The target is an LprI-family lysozyme inhibitor from Photobacterium.

Target sequence: MTSTDHLTQTEMNQMASDSYNRSLSKMNEIYSQLMNKLDNDQTEAYGSAQSKWIEYIEAHARSVANMYKGGSIYPLIYYSELETLVFERTARLQSELDELENIGLP

Starting nanobody, numbered sequentially: QVQLQESGGGLVQAGGSLRLSCAASGTLSNFYGVGWYRQAPGKEREFVATIFGVSLTFYADSVKGRFTISRDNAKNTVYLQMNSLKPEDTAVYYCAVSSKLLPGKEYWGQGTQVTVSS

Modelled complex:
Amino acid sequence: MTSTDHLTQTEMNQMASDSYNRSLSKMNEIYSQLMNKLDNDQTEAYGSAQSKWIEYIEAHARSVANMYKGGSIYPLIYYSELETLVFERTARLQSELDELENIGLP
Amino acid sequence: QVQLQESGGGLVQAGGSLRLSCAASGTLSNFYGVGWYRQAPGKEREFVATIFGVSLTFYADSVKGRFTISRDNAKNTVYLQMNSLKPEDTAVYYCAVSSKLLPGKEYWGQGTQVTVSS
Repeated sequence: MTSTDHLTQTEMNQMASDSYNRSLSKMNEIYSQLMNKLDNDQTEAYGSAQSKWIEYIEAHARSVANMYKGGSIYPLIYYSELETLVFERTARLQSELDELENIGLP
Repeated sequence: QVQLQESGGGLVQAGGSLRLSCAASGTLSNFYGVGWYRQAPGKEREFVATIFGVSLTFYADSVKGRFTISRDNAKNTVYLQMNSLKPEDTAVYYCAVSSKLLPGKEYWGQGTQVTVSS
């Protein structure tokens, strides 16, 4: 794919990294709000799950980007895949937070 | 085998708007890049817009600020919202996707005609 907007591959790669980092920050905001609603046992379980999920998406994104190993486009594909997975996770975390916030007093 | 079908083209007066759609027969999440290109008669095909991942977008200088690319993975559809159209935007518009797992492999639609009258 050839860009006609005068951006280099290095610049596009950096923009992909920045986009991923912004999506990660948004996810972490939602995650923190969710953790504040949970007791200690749930917080520990969620923390373990979240940590392992982060390890998983990094491995998965590497497996996708590895098809382009050695190419200058590798970081673009890597960060774009990570961003996609983070958006999906954020939607799930938001849905769970919404449920907890919507619980009324009996 | 991925099939792409563009729609939403037509005749519009300068200053008007159109929204193009590109429906994919396969799953859009199988592609790292989705883009729009255009070709006027007698000219080379040129880049218009692309989206990588969910939100990373790039535009040709000639359309920046007027065109917006977006994707809806649930509907397997890519959109190009074209505002403030000019006669120079007259072309056949093609959508194209780039495979994640087959380096260099791209799939192209058949194209949709956009004509902007002065």

All structures and outcomes here reflect a computer model's reading of the interface rather than an experiment.

Step 1. The starting nanobody is the first reference. What happens when its Tyr32, lying against target Tyr68, Ile73 and Ile77, mutates to Phe, and Glu106, grazing target Met1, to Trp?

Prediction: A large loss. The model cannot place the nanobody reliably, so contacts offer no explanation.

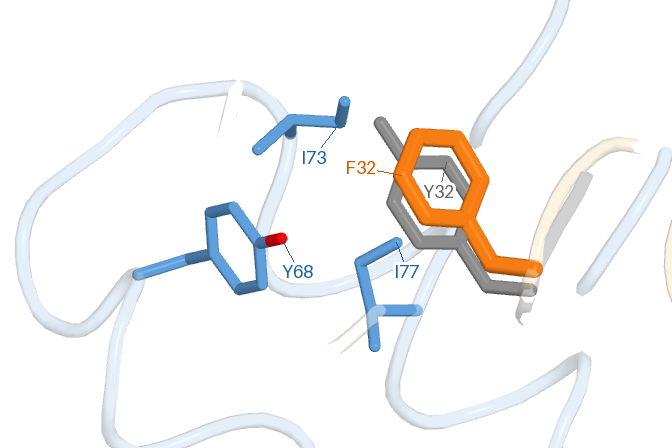
Tyr32 to Phe, with the old side chain gray, the new one orange, and target Tyr68, Ile73 and Ile77 blue. In every panel, a dashed line is a polar contact in that particular model; the text follows the consensus of the predictions, so the two can differ.

Step 2. Binder Ser99 makes a backbone hydrogen bond to target Tyr68, Pro103 rests against target Met67 and Tyr68, and Glu106 grazes target Met1. What follows from Ser99 to Ile, Pro103 to Val and Glu106 to Phe?

Prediction: Binding is greatly diminished, and the pose is uncertain. Together, these hydrophobic replacements may reshape the CDR3 loop.

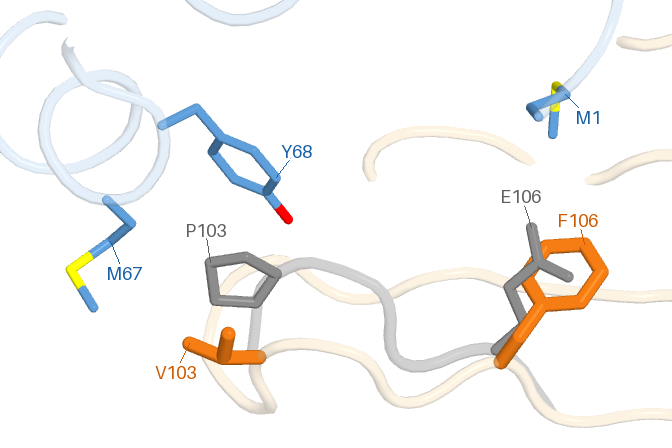
Pro103 to Val and Glu106 to Phe, overlaid on the reference pose, with target Met1, Met67 and Tyr68.

Step 3. Binder Thr50 has no lasting contact, while Phe52 touches target Met12 and Leu76. How do Thr50 to Ile and Phe52 to Gly fare?

Prediction: A far poorer predicted binder, with no dependable placement. Removing the ring plausibly leaves a cavity beside hydrophobic target residues.

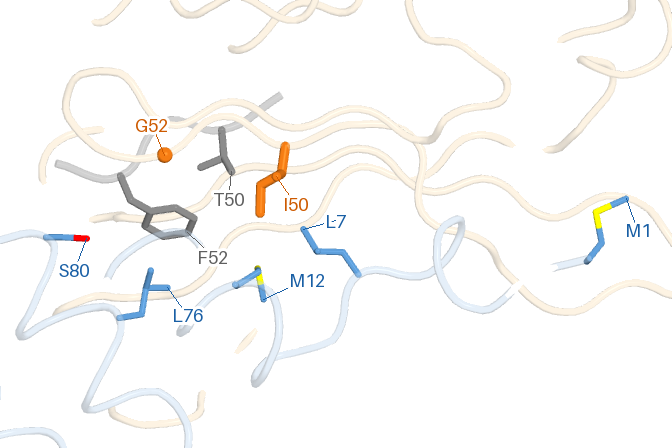
Phe52 to Gly and Thr50 to Ile, with target Leu7, Met12 and Leu76.

Step 4. Binder Leu56 touches target Met15 and Ala16, Leu101 meets Met67, and Pro103 meets Met67 and Tyr68. What about Leu56 to Phe, Leu101 to Phe and Pro103 to Ala?

Prediction: A loss. Phe56 adds target Met12 and Leu76, but Phe101 only brushes Met67, Ala103 keeps just Tyr68, and binder Lys100 loses its backbone bond to Tyr68. A looser CDR3 may outweigh the added packing.

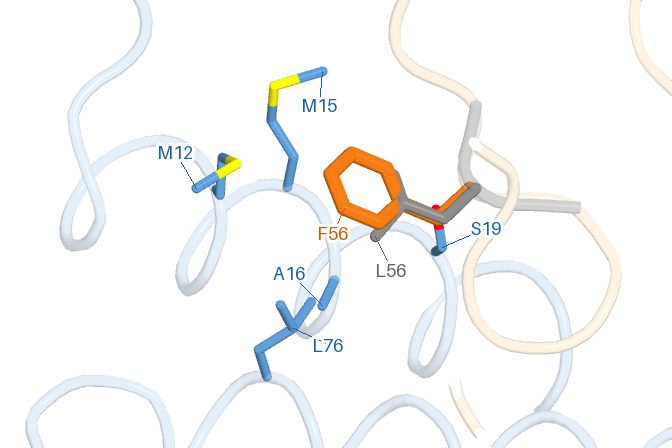
Leu56 to Phe, with target Met12, Met15, Ala16 and Leu76.

Step 5. Binder Gly53 skims target Ser80, Glu83 and Thr84, and Ser99 has its backbone bond to Tyr68. What do Gly53 to Tyr and Ser99 to Arg do?

Prediction: Binding is much less likely, by the model, which finds no convincing arrangement. Either large side chain could crowd the interface.

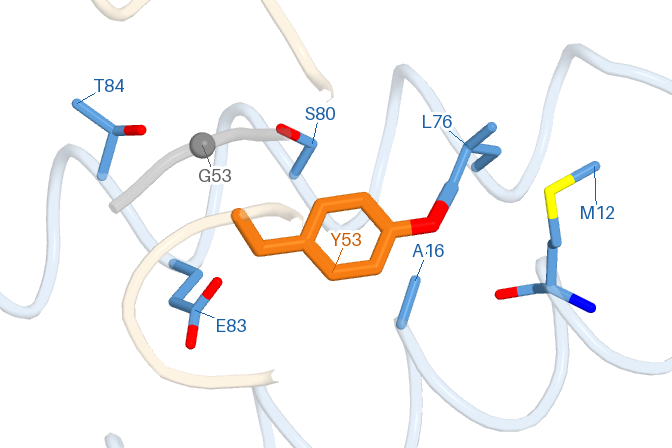
Gly53 to Tyr, with target Ser80, Glu83 and Thr84.

Step 6. Suppose the same Gly53 goes to Arg, while binder Leu101, against target Met67, goes to Asn. What results?

Prediction: A large loss, with the pose unresolved. Arginine may not fit where glycine sits, and polar asparagine is probably a poor partner for methionine.

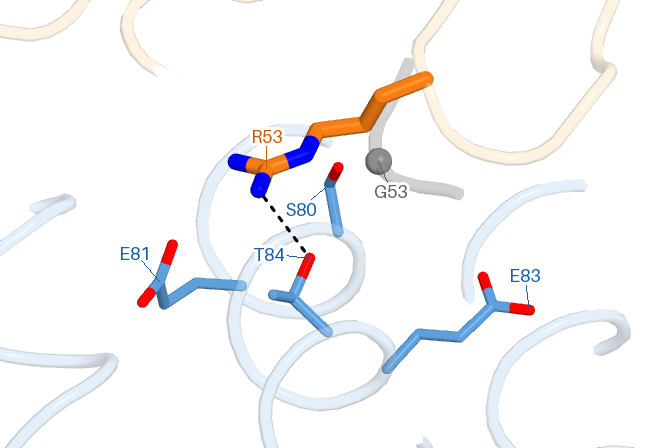
Gly53 to Arg, with target Ser80, Glu81, Glu83 and Thr84.

Step 7. Binder Phe58 covers target Leu7, Met12 and Met15. Lys100 touches target Val64, makes a backbone bond to Tyr68 and forms a salt bridge with Glu81, while Glu106 grazes Met1. How do Phe58 to Met, Lys100 to Met and Glu106 to Ala compare?

Prediction: A much weaker binder is expected, with no trustworthy pose. Losing the aromatic ring, the charge pair or both could be responsible.

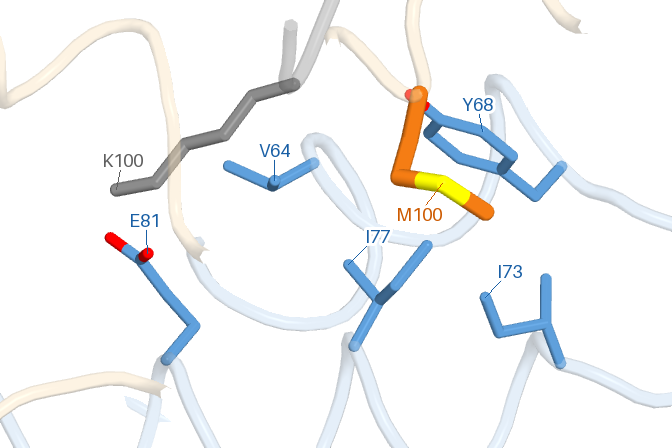
Lys100 to Met, overlaid on the reference pose, with target Val64, Tyr68 and Glu81.

Step 8. Binder Phe52 touches target Met12 and Leu76, Ser55 hydrogen-bonds to Ser19 and Glu83, and Pro103 meets Met67 and Tyr68. What comes of Phe52 to Trp, Ser55 to Thr and Pro103 to Lys?

Prediction: A gain, making this the reference. Trp52 spans target Leu76, Ile77 and Ser80. Thr55 keeps serine's bonds, adding a backbone bond to Glu83 and contact with Phe87. Lys103 retains proline's partners and bonds to Met67's backbone, while binder Gly104 gains a backbone bond to Tyr68. Binder Tyr32 and Val54 lose some packing, but the broader ring and added bonds probably more than compensate.

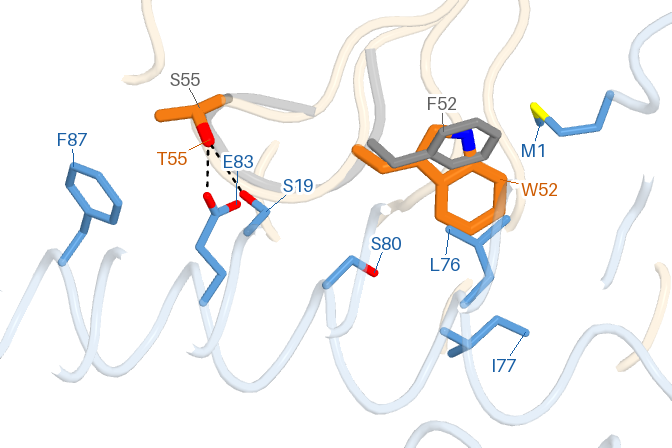
Phe52 to Trp and Ser55 to Thr, with target Ser19, Leu76, Ile77, Ser80, Glu83 and Phe87.

Step 9. Binder Gly53 lightly contacts target Ser80, Glu83 and Thr84, and Ser98 brushes Met1. What if both mutate to Phe?

Prediction: Binding is diminished. The nanobody shifts, with Phe53 against target Met15, Ala16 and Leu76 and Phe98 finding no stable partner. Binder Trp52 trades its patch for Met12, suggesting that bulk at 53 displaces it.

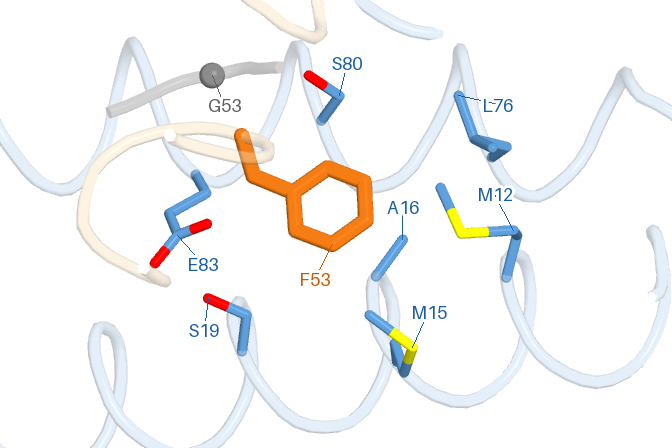
Gly53 to Phe, with target Met15, Ala16 and Leu76.

Step 10. Binder Tyr32 now hydrogen-bonds to target Tyr68 and touches Ile77, while Val34 has no consistent contact. What is the effect of Tyr32 to Phe and Val34 to Leu?

Prediction: A better predicted binder, and the new reference. Phe32 nestles against target Tyr68 and Ile77, and binder Val54 regains contact with Thr84. Leu34 stays off the target but may adjust the loop from within. Phe32 is tolerated here, so step 1's loss may reflect Trp106 or the different background.

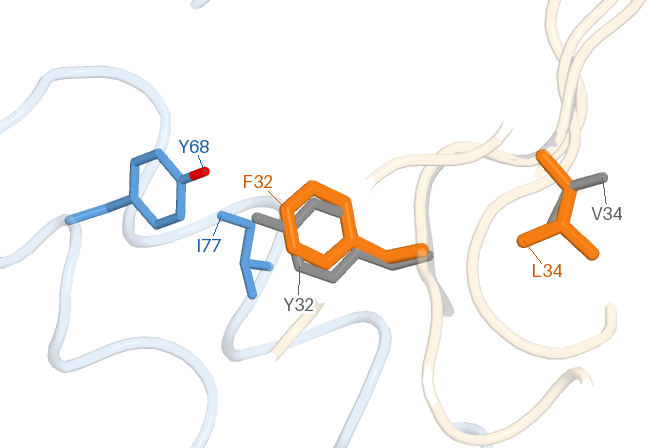
Tyr32 to Phe and Val34 to Leu, with target Tyr68 and Ile77.

Step 11. Binder Phe32 touches target Tyr68 and Ile77, while Thr55 bonds to Ser19 and Glu83 and meets Phe87. How do Phe32 to Trp and Thr55 to Arg fare?

Prediction: A weaker binder is expected. Trp32 adds target Val64, and Arg55 bonds to Ser19 and Ser23 and forms a salt bridge with Glu83. However, it also approaches target Arg22, while binder Trp52 loses Ser80 and Val54 its backbone bond to Glu83. Repulsion and crowding may outweigh the additions.

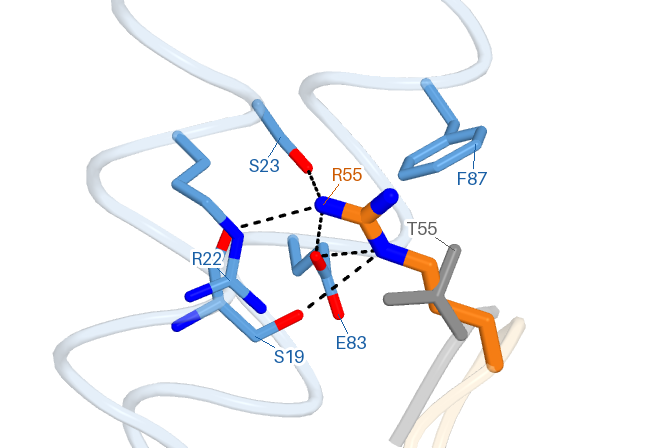
Thr55 to Arg, with target Ser19, Arg22, Ser23 and Glu83.

Step 12. Binder Leu56 sits against target Met15 and Ala16, and Leu102 skims Met67. What about Leu56 to Ile and Leu102 to Val?

Prediction: The pair boosts modelled binding and joins the reference. Ile56 contacts target Ala16, Ser19, Ser80 and Glu83, while Val102 still only skims Met67. Binder Asp61 gains a backbone bond to target Asp5, though Val54 loses Thr84. Isoleucine's branching may fit better between the target helices.

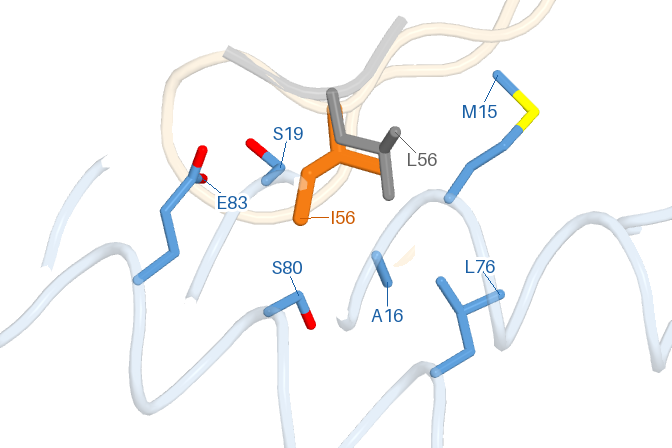
Leu56 to Ile, with target Ala16, Ser19, Ser80 and Glu83.

Step 13. Binder Val54 and Thr55 both bond to target Glu83 and touch Phe87, Thr55 also bonds to Ser19, and Gly104 has a backbone bond to Tyr68. What follows from Val54 to Asn, Thr55 to Tyr and Gly104 to Leu?

Prediction: A large loss. Asn54 bonds to target Thr84, Tyr55 leans on Glu83 and Phe87, and Leu104 grazes Tyr68. The old hydrogen bonds at these positions disappear, as does binder Asp61's backbone bond, which likely explains the drop.

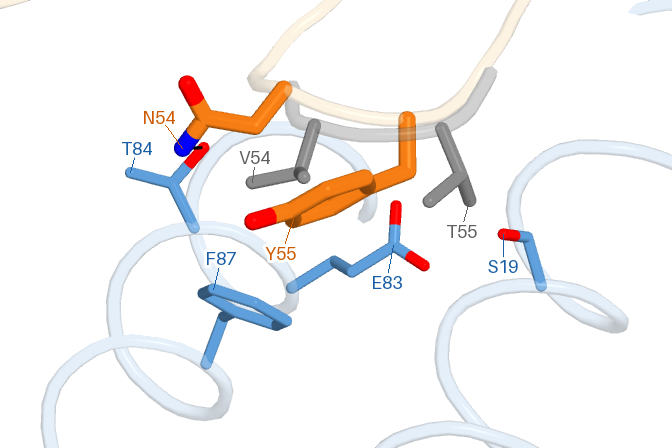
Thr55 to Tyr and Val54 to Asn, with target Ser19, Glu83, Thr84 and Phe87.

Step 14. Starting from those same contacts with target Ser19, Glu83 and Phe87, what do Val54 to Leu and Thr55 to Met do?

Prediction: Binding is less likely, by the model. Both keep their backbone bonds to Glu83 and contact with Phe87, but methionine lacks the hydroxyl for Ser19 and Glu83, a probable cost. Binder Asp61's backbone bond also goes.

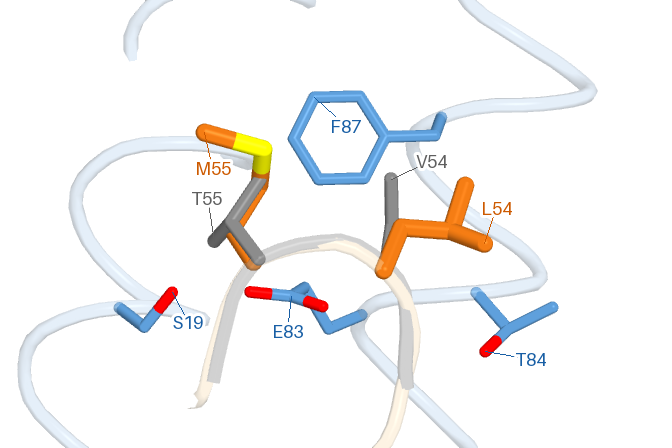
Thr55 to Met and Val54 to Leu, with target Ser19, Glu83 and Phe87.

Step 15. Binder Trp52 covers target Leu76, Ile77 and Ser80, and Tyr59 brushes Thr4. What happens with Trp52 to Ile and Tyr59 to His?

Prediction: A far poorer predicted binder. Ile52 misses Ile77, and His59 has no lasting contact. Hydrogen bonds from binder Thr55, Asp61 and Gly104 to target Ser19, Asp5 and Tyr68, respectively, vanish, so the large ring may help seat the whole interface.

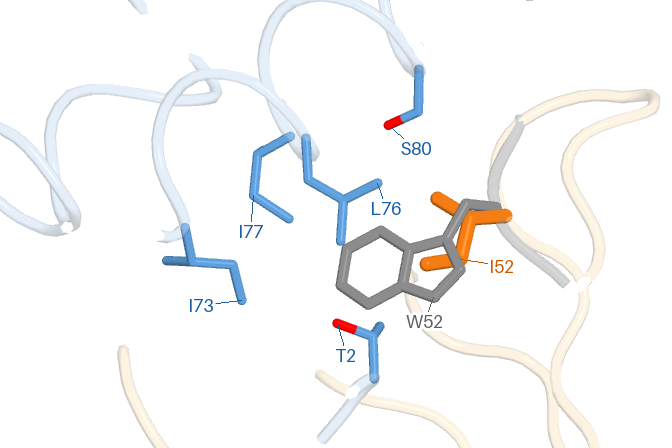
Trp52 to Ile, with target Leu76, Ile77 and Ser80.

Step 16. Binder Phe32 meets target Tyr68 and Ile77, while Lys100 touches Val64 and pairs with Glu81. How do Phe32 to Tyr and Lys100 to Phe compare?

Prediction: A loss. Tyr32 keeps its packing and bonds to Tyr68. Phe100 retains Val64 but cannot form the salt bridge, the likelier cause. Binder Asp61 and Lys103 also lose bonds to target Asp5 and Met67.

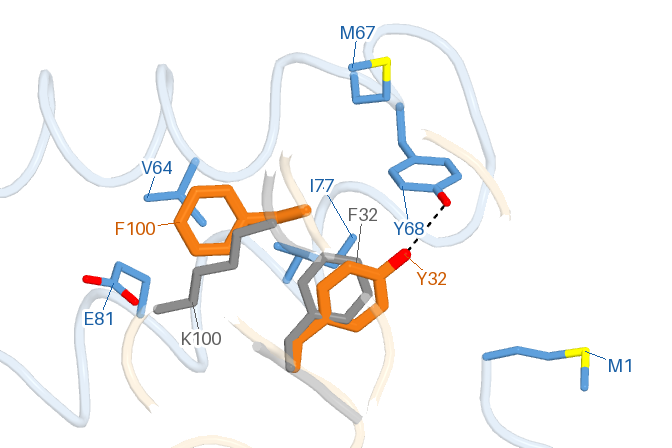
Phe32 to Tyr and Lys100 to Phe, with target Val64, Tyr68, Ile77 and Glu81.

Step 17. What if binder Trp52, against target Leu76, Ile77 and Ser80, returns to Phe, and Val102, skimming target Met67, returns to Leu?

Prediction: Weaker binding is expected. Phe52 reaches only Leu76, and binder Thr55 loses its bond to Ser19. Leu102 skims Met67 as before, which points toward the smaller ring as the cause.

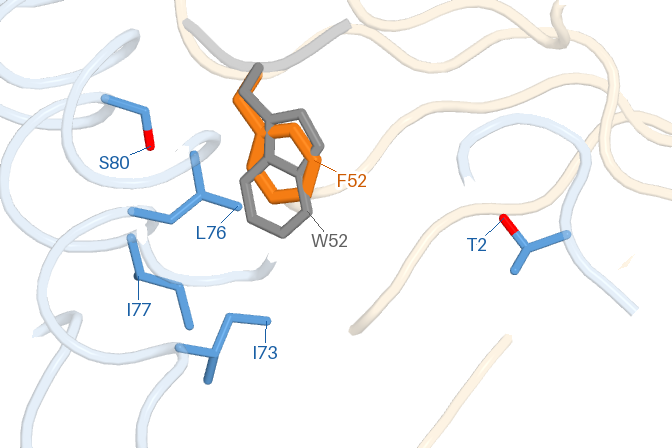
Trp52 to Phe, with target Leu76, Ile77 and Ser80.

The best design is the reference from step 12, a far better predicted binder than the start, with a confidently modelled interface. It carries Tyr32 to Phe, Val34 to Leu, Phe52 to Trp, Ser55 to Thr, Leu56 to Ile, Leu102 to Val and Pro103 to Lys.

Final sequence: QVQLQESGGGLVQAGGSLRLSCAASGTLSNFFGLGWYRQAPGKEREFVATIWGVTITFYADSVKGRFTISRDNAKNTVYLQMNSLKPEDTAVYYCAVSSKLVKGKEYWGQGTQVTVSS

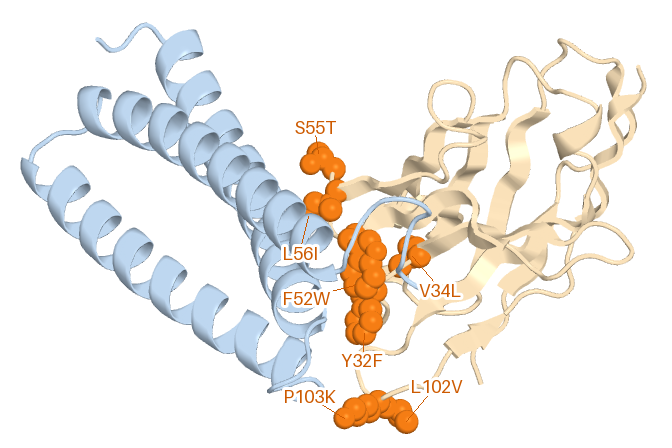
The final complex, with the target pale blue, the binder pale orange and the mutated side chains as orange spheres.

Because mutations come in groups, individual preferences are inferred. In the binder's CDR2, the predictions favor tryptophan at 52 against target Leu76, Ile77 and Ser80, glycine at 53, a small hydroxyl side chain at 55 for target Ser19 and Glu83, and isoleucine at 56 between the helices. They also favor keeping Val54's backbone bond to target Glu83 and Phe58's ring over target Leu7, Met12 and Met15.

Elsewhere, they favor phenylalanine at 32 against target Tyr68 and Ile77, lysine at 100 for target Glu81, and Lys103 and Gly104 along target Met67 and Tyr68. They disfavor shrinking 52, adding bulk at 53, putting a large side chain at 55 and removing the positive charge at 100.